# Editing a minibinder against a helix-turn-helix regulator

The starting design was an 82-residue, three-helix minibinder against a helix-turn-helix transcriptional regulator from Actinomycetes. Every structure and binding outcome here came from computation, not experiment.

Target: MRTALGRRLRSHREGQRRTLRDVSGSARVSLGYLSEIERGQKEASSELLSSICDALDLELADLLAETSDELRGPVDSSDLPAAQRLAEAPVLEAVDALIAA

Starting binder: SRYSPEVIEAVAEKLEEGGRFAIAFALVFGNEEAMRSFVERFVKRLMEALEKGEIKTAKEAREMGKRILKETLEETLKEMEN

In silico complex, binder last:
């Protein structure tokens, strides 16, 4: 269950002092759906996540950056061996080239 | 080396941040091809900015890395919307 994204969304909504009803209405998603996303019980599609971010006046890039910061712990990164390998290869090649230059 | 140790360290830090961001991207969207496209574009753009002389200090590396990350994400998401 991916709770880091949900925690960041809830933090932004509560920081703006907005209710689930207000944000879900603005984003055109059900209140229950938004609640499940915030609690990490459901994954959002890119389209729905964009709508929620728009409702919160939040850039999706900022949300993902905050979420990635919460994933720095060893436990979270151990859950993604395949994705980690695919993301790391281009990065490692570039770091090696940078150092060799 | 062509670059100061401070620039090397800052650019390497931003490259590694881009990799962690790509992992978060894959988690959120479950789209391995889009994640691969994102990370390849980010790395290419950051290294090109360095090679073109657009990054001369550690501060510039951090600012440019942040900007390229956001621009690359926005482009990748637009491609996914179709």
């Amino acid at each position: 269950m991916r709770t880091a994204l949900g925690r960041r969304l809830r933090s932004h909504r509560e920081g703006q002092r907005r209710t689930l009803r207000d944000v879900s209405g603005s984003a055109r998603v059900s209140l229950g759906y938004l609640s499940e996303i915030e609690r990490g019980q459901k994954e959002a599609s890119s389209e729905l996540l964009s709508s929620i971010c728009d409702a919160l006046d939040l850039e999706l890039a900022d949300l993902l950056a905050e979420t990635s910061d919460e994933l720095r712990g060893p436990v979270d990164s151990s859950d993604l061996p395949a994705a980690q390998r695919l993301a790391e290869a281009p990065v490692l090649e570039a770091v090696d080239a940078l150092i060799a230059a | 080396s062509r670059y100061s140790p401070e620039v090397i360290e800052a650019v390497a830090e931003k490259l590694e941040e881009g990799g962690r961001f790509a992992i978060a991207f894959a988690l959120v969207f479950g789209n391995e091809e889009a994640m691969r496209s994102f990370v390849e574009r980010f790395v290419k753009r950051l290294m090109e900015a360095l090679e073109k002389g657009e990054i001369k200090t550690a501060k510039e590396a951090r600012e440019m890395g942040k900007r390229i990350l956001k621009e690359t994400l926005e482009e990748t998401l637009k491609e996914m919307e179709n």

The binder's first helix ran along the target, touching Leu98 at one end and Leu64 and Leu80 near the other. Its second helix lay against target Leu86, Pro90 and Ala94, and its third reached Glu59, Ala61 and Leu64. Each design was compared with the template, the best design up to that point.

## Design 1: I23S/L27M

Binder Ile23 packed against target Leu80, Gln84 and Ala87, and Leu27 against target Leu71 and Leu80. I read the pair as a predicted loss for binding, and the template stayed. The variant could not be placed reliably; serine may have removed too much nonpolar surface.

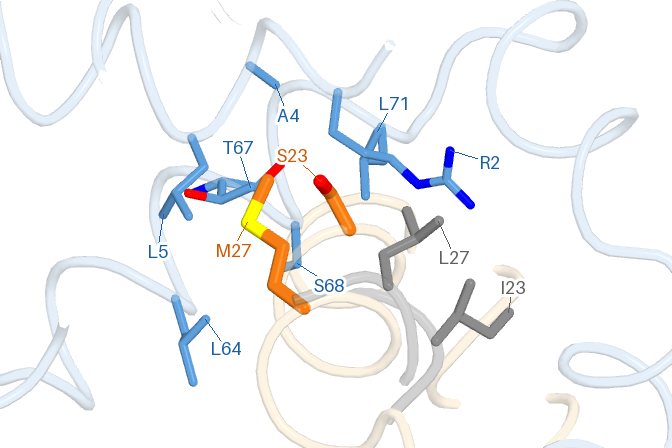
I23S/L27M overlaid on the earlier pose near target Leu5, Leu64 and Leu71, with old side chains gray, new ones orange and target residues blue. Dashes in these pictures mark polar contacts in a single prediction; the text goes by what most predictions agree on, which may be fewer bonds.

## Design 2: L15M/L77I

Binder Leu15 rested on target Ala94 and Val95, while Leu77 grazed target Leu60. These edits decreased predicted affinity and were dropped. No dependable binding arrangement emerged, leaving the cause unclear.

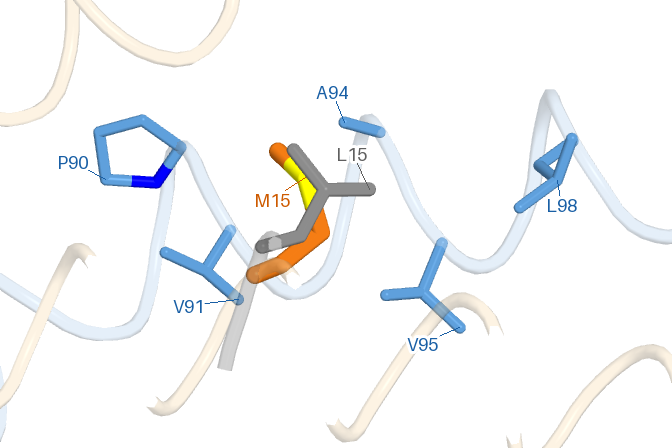
L15M overlaid on the earlier pose beside target Ala94 and Val95.

## Design 3: L15F/E16I/R36K

Besides Leu15, this design replaced binder Glu16 and Arg36, which brushed target Val91 and Leu86, respectively. The model suggested lower affinity than before, so the template stood. Placement was again uncertain, though phenylalanine may have been too bulky.

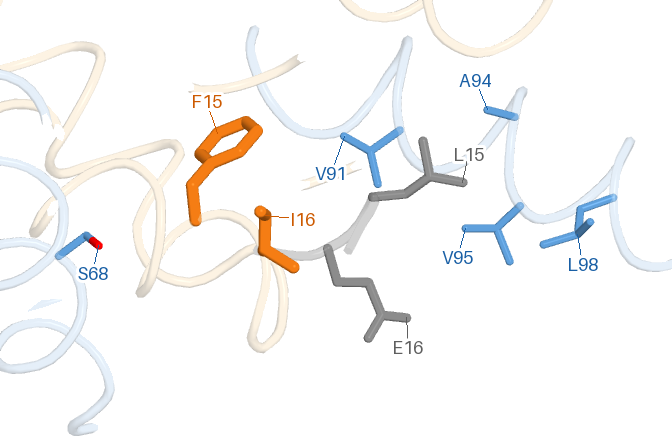
L15F/E16I overlaid on the earlier pose near target Val91, Ala94 and Val95.

## Design 4: F21V/E81N

Binder Phe21 lay against target Leu64 and Ala65, and Glu81 sat at the edge of target Glu47. One would expect this variant to bind far more tightly, and it became the template.

Val21 kept the same partners, Asn81 hydrogen-bonded to target Ser46, and binder Arg20 no longer sat against the like-charged target Arg72. A smaller side chain and less charge repulsion probably let the helices settle, though the edits' shares could not be separated.

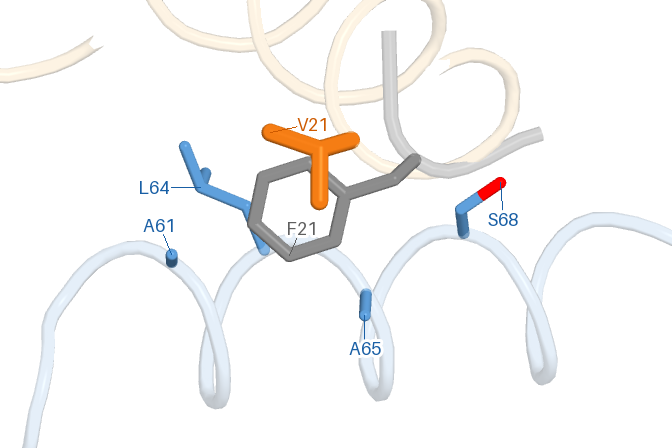
F21V beside target Leu64 and Ala65.

## Design 5: I8K/E17H/E32L

Binder Ile8 touched target Leu98, Glu17 lay near the likewise negative target Asp62, and Glu32 rested on target Leu86. With these edits installed, the binder was predicted to be superior, and all were kept.

Lys8 still packed on target Leu98 while hydrogen-bonding to the Ile99 and Ala101 backbone, a natural fit for a long carbon stem tipped with an amine. His17 removed a like-charge pairing, and Leu32 covered nonpolar target Ala83 and Leu86. Any of these could have helped.

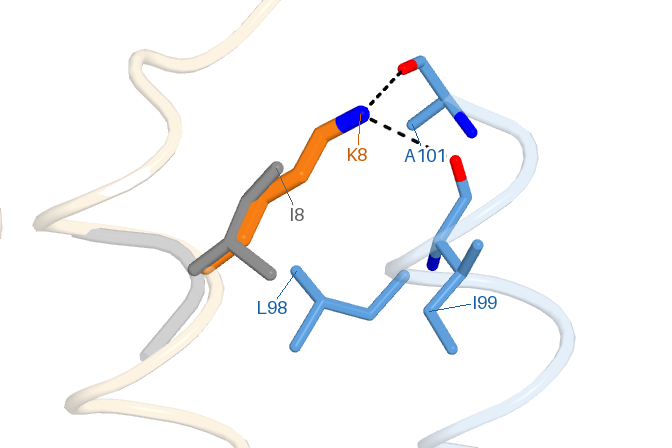
I8K beside target Leu98, Ile99 and Ala101.

## Design 6: L15I/V21M

Binder Leu15 sat on target Ala94 and Val95, and Val21 on target Leu64 and Ala65. To my eye, this was a large predicted loss, and neither edit was kept.

Ile15 added target Val91, but Met21 traded target Ala65 for Ala61, and binder Leu27 lost target Asp79 and Leu80. The altered shapes may have displaced the first helix.

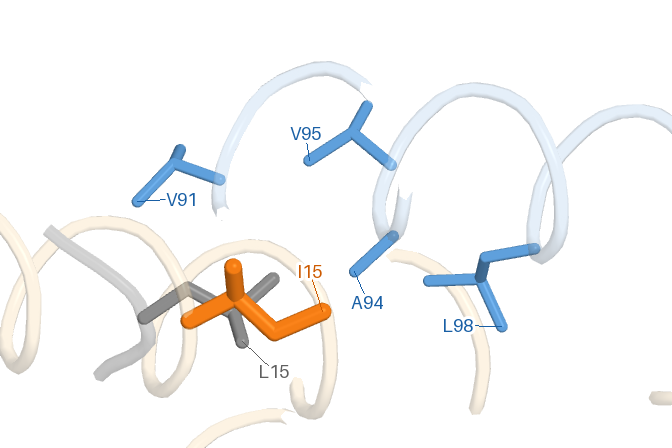
L15I among target Val91, Ala94 and Val95.

## Design 7: K8Y/N81M

Binder Lys8 hydrogen-bonded to the target's terminal backbone, and Asn81 to target Ser46. Replacing both sharply decreased predicted affinity, so the template remained.

Tyr8 and Met81 touched target Leu98 and Glu47, respectively, but the hydrogen bonds vanished, as did that from binder Ser1 to target Ala101. Packing alone apparently could not replace these polar anchors.

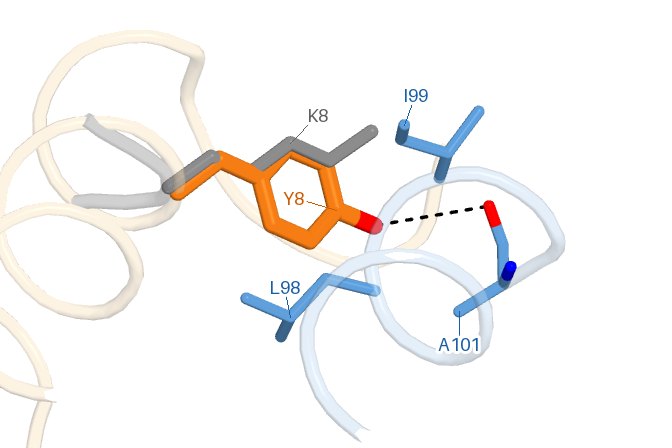
K8Y near target Leu98, Ile99 and Ala101.

## Design 8: E16Y/G19Q

Binder Glu16 only skimmed target Val91 and Val95, and Gly19 target Ala87 and Val91. The model put affinity higher than before, making this the template.

Tyr16 packed on both valines, while Gln19 reached target Ala87, Glu88 and Val91. Together they probably filled underused space along a largely nonpolar helix face.

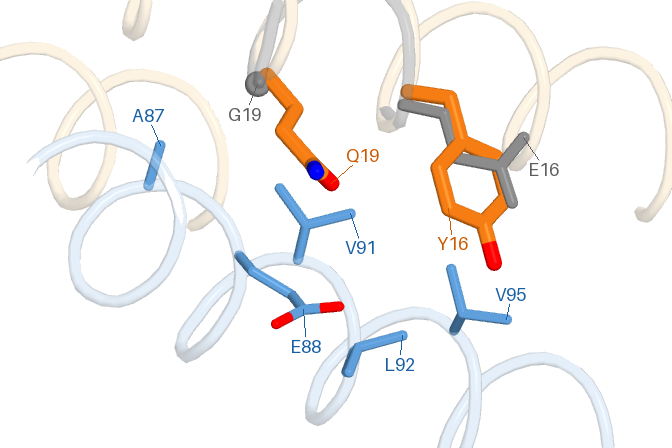
E16Y/G19Q against target Ala87, Glu88, Val91 and Val95.

## Design 9: V21F/A26S

Binder Val21 contacted target Leu64 and Ala65, and Ala26 lightly touched target Ala83. One would expect much weaker binding from this variant, which was set aside.

Both positions kept their partners, but binder Arg20 lost its backbone hydrogen bond to target Ser68, and Ala24 lost target Leu64. The restored ring plausibly wedged the helices apart, although Ser26 may have contributed.

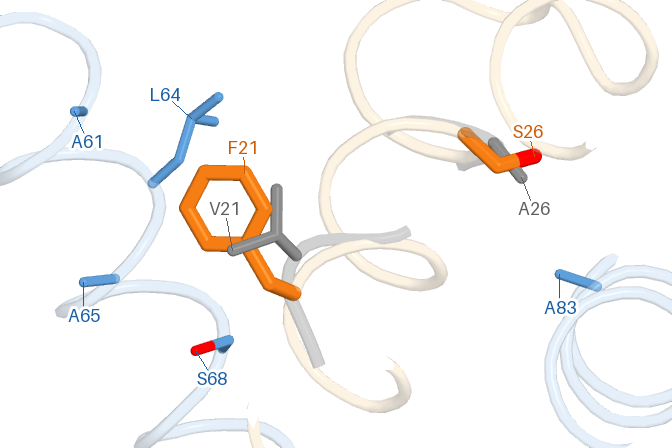
V21F/A26S near target Leu64, Ala65 and Ala83.

## Design 10: R2E/M35A

Binder Arg2 grazed target Ala101, while Met35 packed against target Ala83, Leu86 and Ala87. With both edits in place, the binder was predicted to be stronger, and it became the template.

Glu2 packed on target Ala101. Ala35 hardly reached the target, yet binder Ile23 gained target Ala87 and Arg36 gained target Leu86. Removing bulk may have let these neighbors approach.

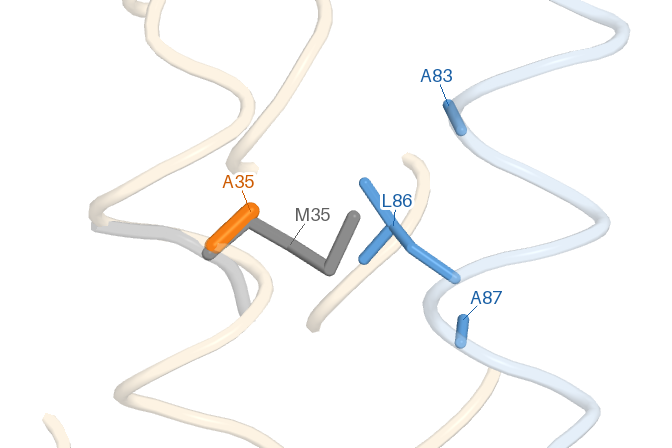
M35A facing target Ala83, Leu86 and Ala87.

## Design 11: A22V/M47Y

Binder Ala22 brushed target Ala87, and Met47 rested on target Ala94. As I saw it, predicted binding was essentially unchanged, and the template stayed.

Val22 packed on target Ala87 and Tyr47 moved to target Leu98, but binder Glu2, Arg20 and Glu40 lost packing. Gains and losses seemingly canceled.

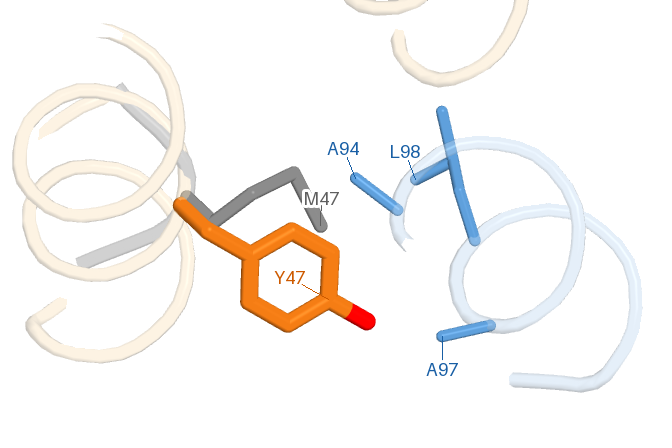
M47Y near target Ala94, Ala97 and Leu98.

## Design 12: L73Y/L77E/N81R

Binder Leu73 covered target Leu60, Ala61 and Leu64, Leu77 skimmed target Ser46, Ser50 and Leu60, and Asn81 bonded to target Ser46. The edits greatly decreased computed affinity and were discarded.

Glu77 took over the hydrogen bond and Arg81 formed a salt bridge with target Glu47, but Tyr73 lost target Ala61. The new polar contacts perhaps could not repay poorer packing and a charge near target Leu60.

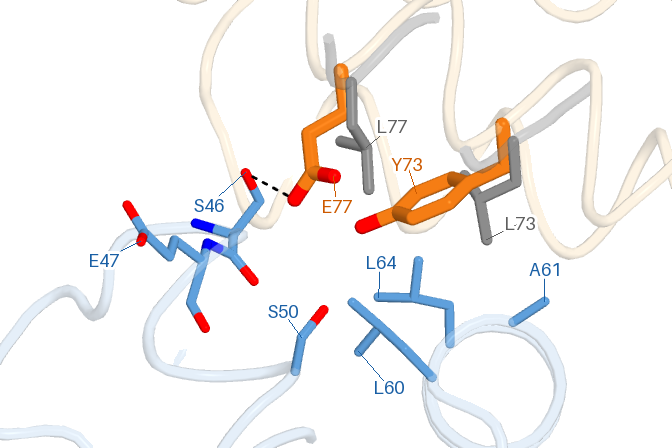
L73Y/L77E near target Ser46, Leu60, Ala61 and Leu64.

## Design 13: I23L/A35V

Binder Ile23 lay on target Ala83, Gln84 and Ala87, while Ala35 just reached target Leu86. The model suggested far lower affinity, and the template held.

Leu23 lost target Ala87, Val35 added nothing, and binder Leu27 lost target Asp79 and Ala83. This patch seemed sensitive to shape as well as hydrophobicity.

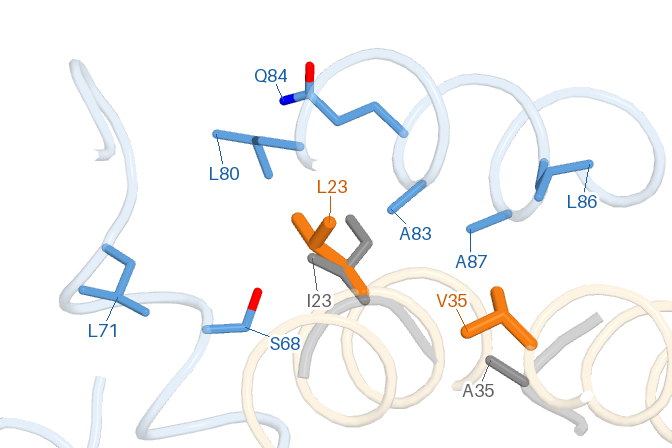
I23L/A35V near target Ala83, Gln84, Leu86 and Ala87.

## Design 14: A35L/K70D

Binder Ala35 sat loosely by target Leu86, and Lys70 formed a salt bridge with target Glu59. One would expect this variant to bind more weakly, and it was not kept.

Leu35 packed on target Ala83 and Leu86, but Asp70 faced the acidic target Glu59 and Asp62. Repulsion likely hurt, despite a new salt bridge from binder Lys66 to target Asp62; bulk at 35 may also have mattered.

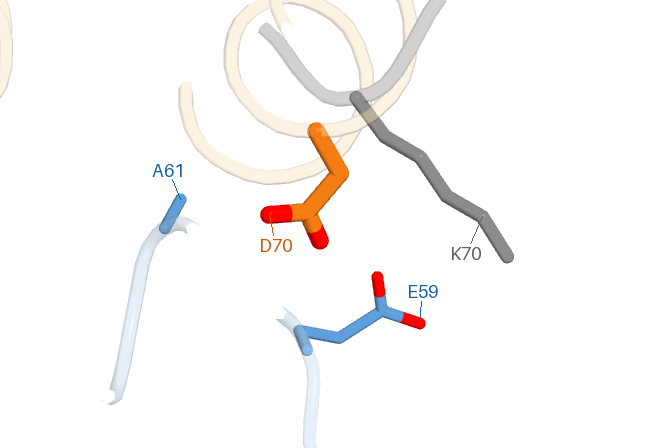
K70D near target Glu59 and Ala61.

## Design 15: S1A/A12M

Binder Ser1 hydrogen-bonded to the target Ala101 backbone, and Ala12 grazed target Leu98. With these edits, the binder was predicted to be about equivalent, leaving the template unchanged.

Ala1 made no lasting contact. Met12 reached target Val95 while binder Leu15 lost it, suggesting that packing was merely redistributed.

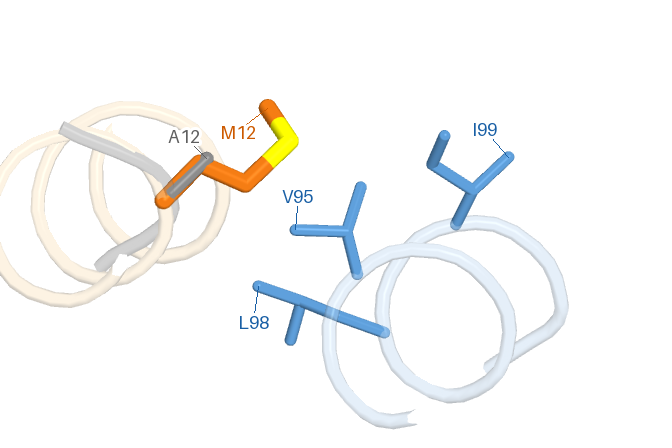
A12M near target Val95, Leu98 and Ile99.

## Design 16: E2L/K8E/L27Q

Binder Glu2 touched target Ala101, Lys8 bonded to the nearby backbone, and Leu27 nestled among target Met1, Asp79, Leu80 and Ala83. I read the result as a large predicted loss, and the edits were dropped.

Leu2 and Gln27 gained hydrogen bonds to the backbone of target Ala101 and Asp79, respectively. However, Gln27 gave up leucine's packing, and Glu8, unable to donate like lysine, lost its hydrogen bonds. Either loss could explain the result.

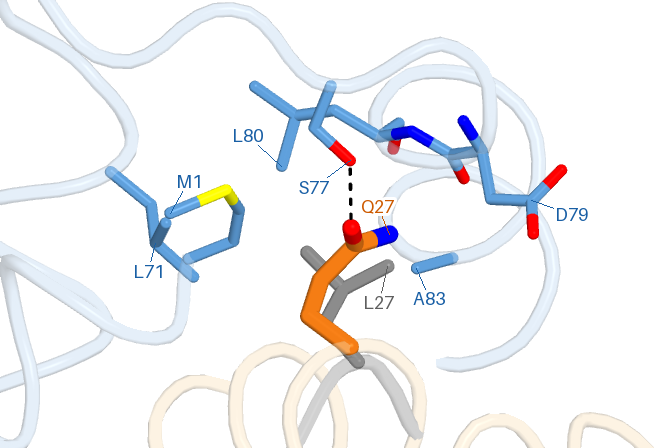
L27Q near target Met1, Asp79, Leu80 and Ala83.

## What this target wants

Design 10 was best overall, carrying R2E/I8K/E16Y/E17H/G19Q/F21V/E32L/M35A/E81N. It had a confidently modelled interface and was predicted to bind far better than the start.

Final binder: SEYSPEVKEAVAEKLYHGQRVAIAFALVFGNLEAARSFVERFVKRLMEALEKGEIKTAKEAREMGKRILKETLEETLKEMNN

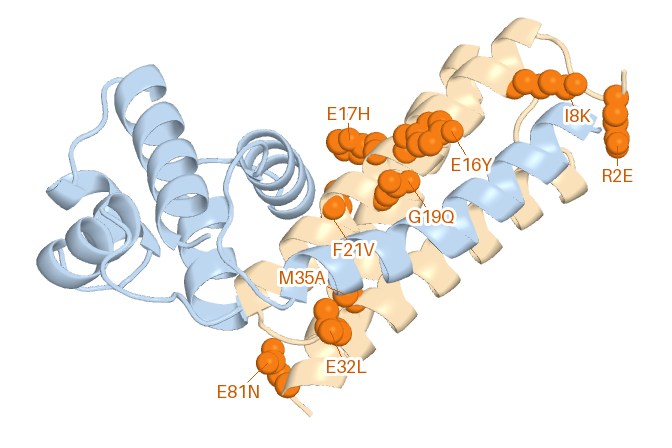
The final complex, with the target pale blue, the binder pale orange and side chains that differ from the start as orange spheres.

Because edits always came in groups, individual preferences remain inferences. The predictions favor a closely fitted nonpolar core: binder Leu15 on target Ala94 and Val95, Ile23 and Leu27 around target Ala83, and compact Val21 with Leu73 on target Ala61 and Leu64. They favor larger side chains where space was free, with binder Tyr16 and Gln19 over target Val91. Near target Leu86, they favor leucine at binder position 32 and alanine at 35.

At the edges, the predictions favor hydrogen bonding from binder Lys8 to the target's terminal backbone and from Asn81 to target Ser46, with a positive Lys70 facing target Glu59. They argue against bulk at binder positions 21 and 35, polar residues at 23 and 27, reshaping 15 or 23, and acidic side chains beside target Glu59 and Asp62.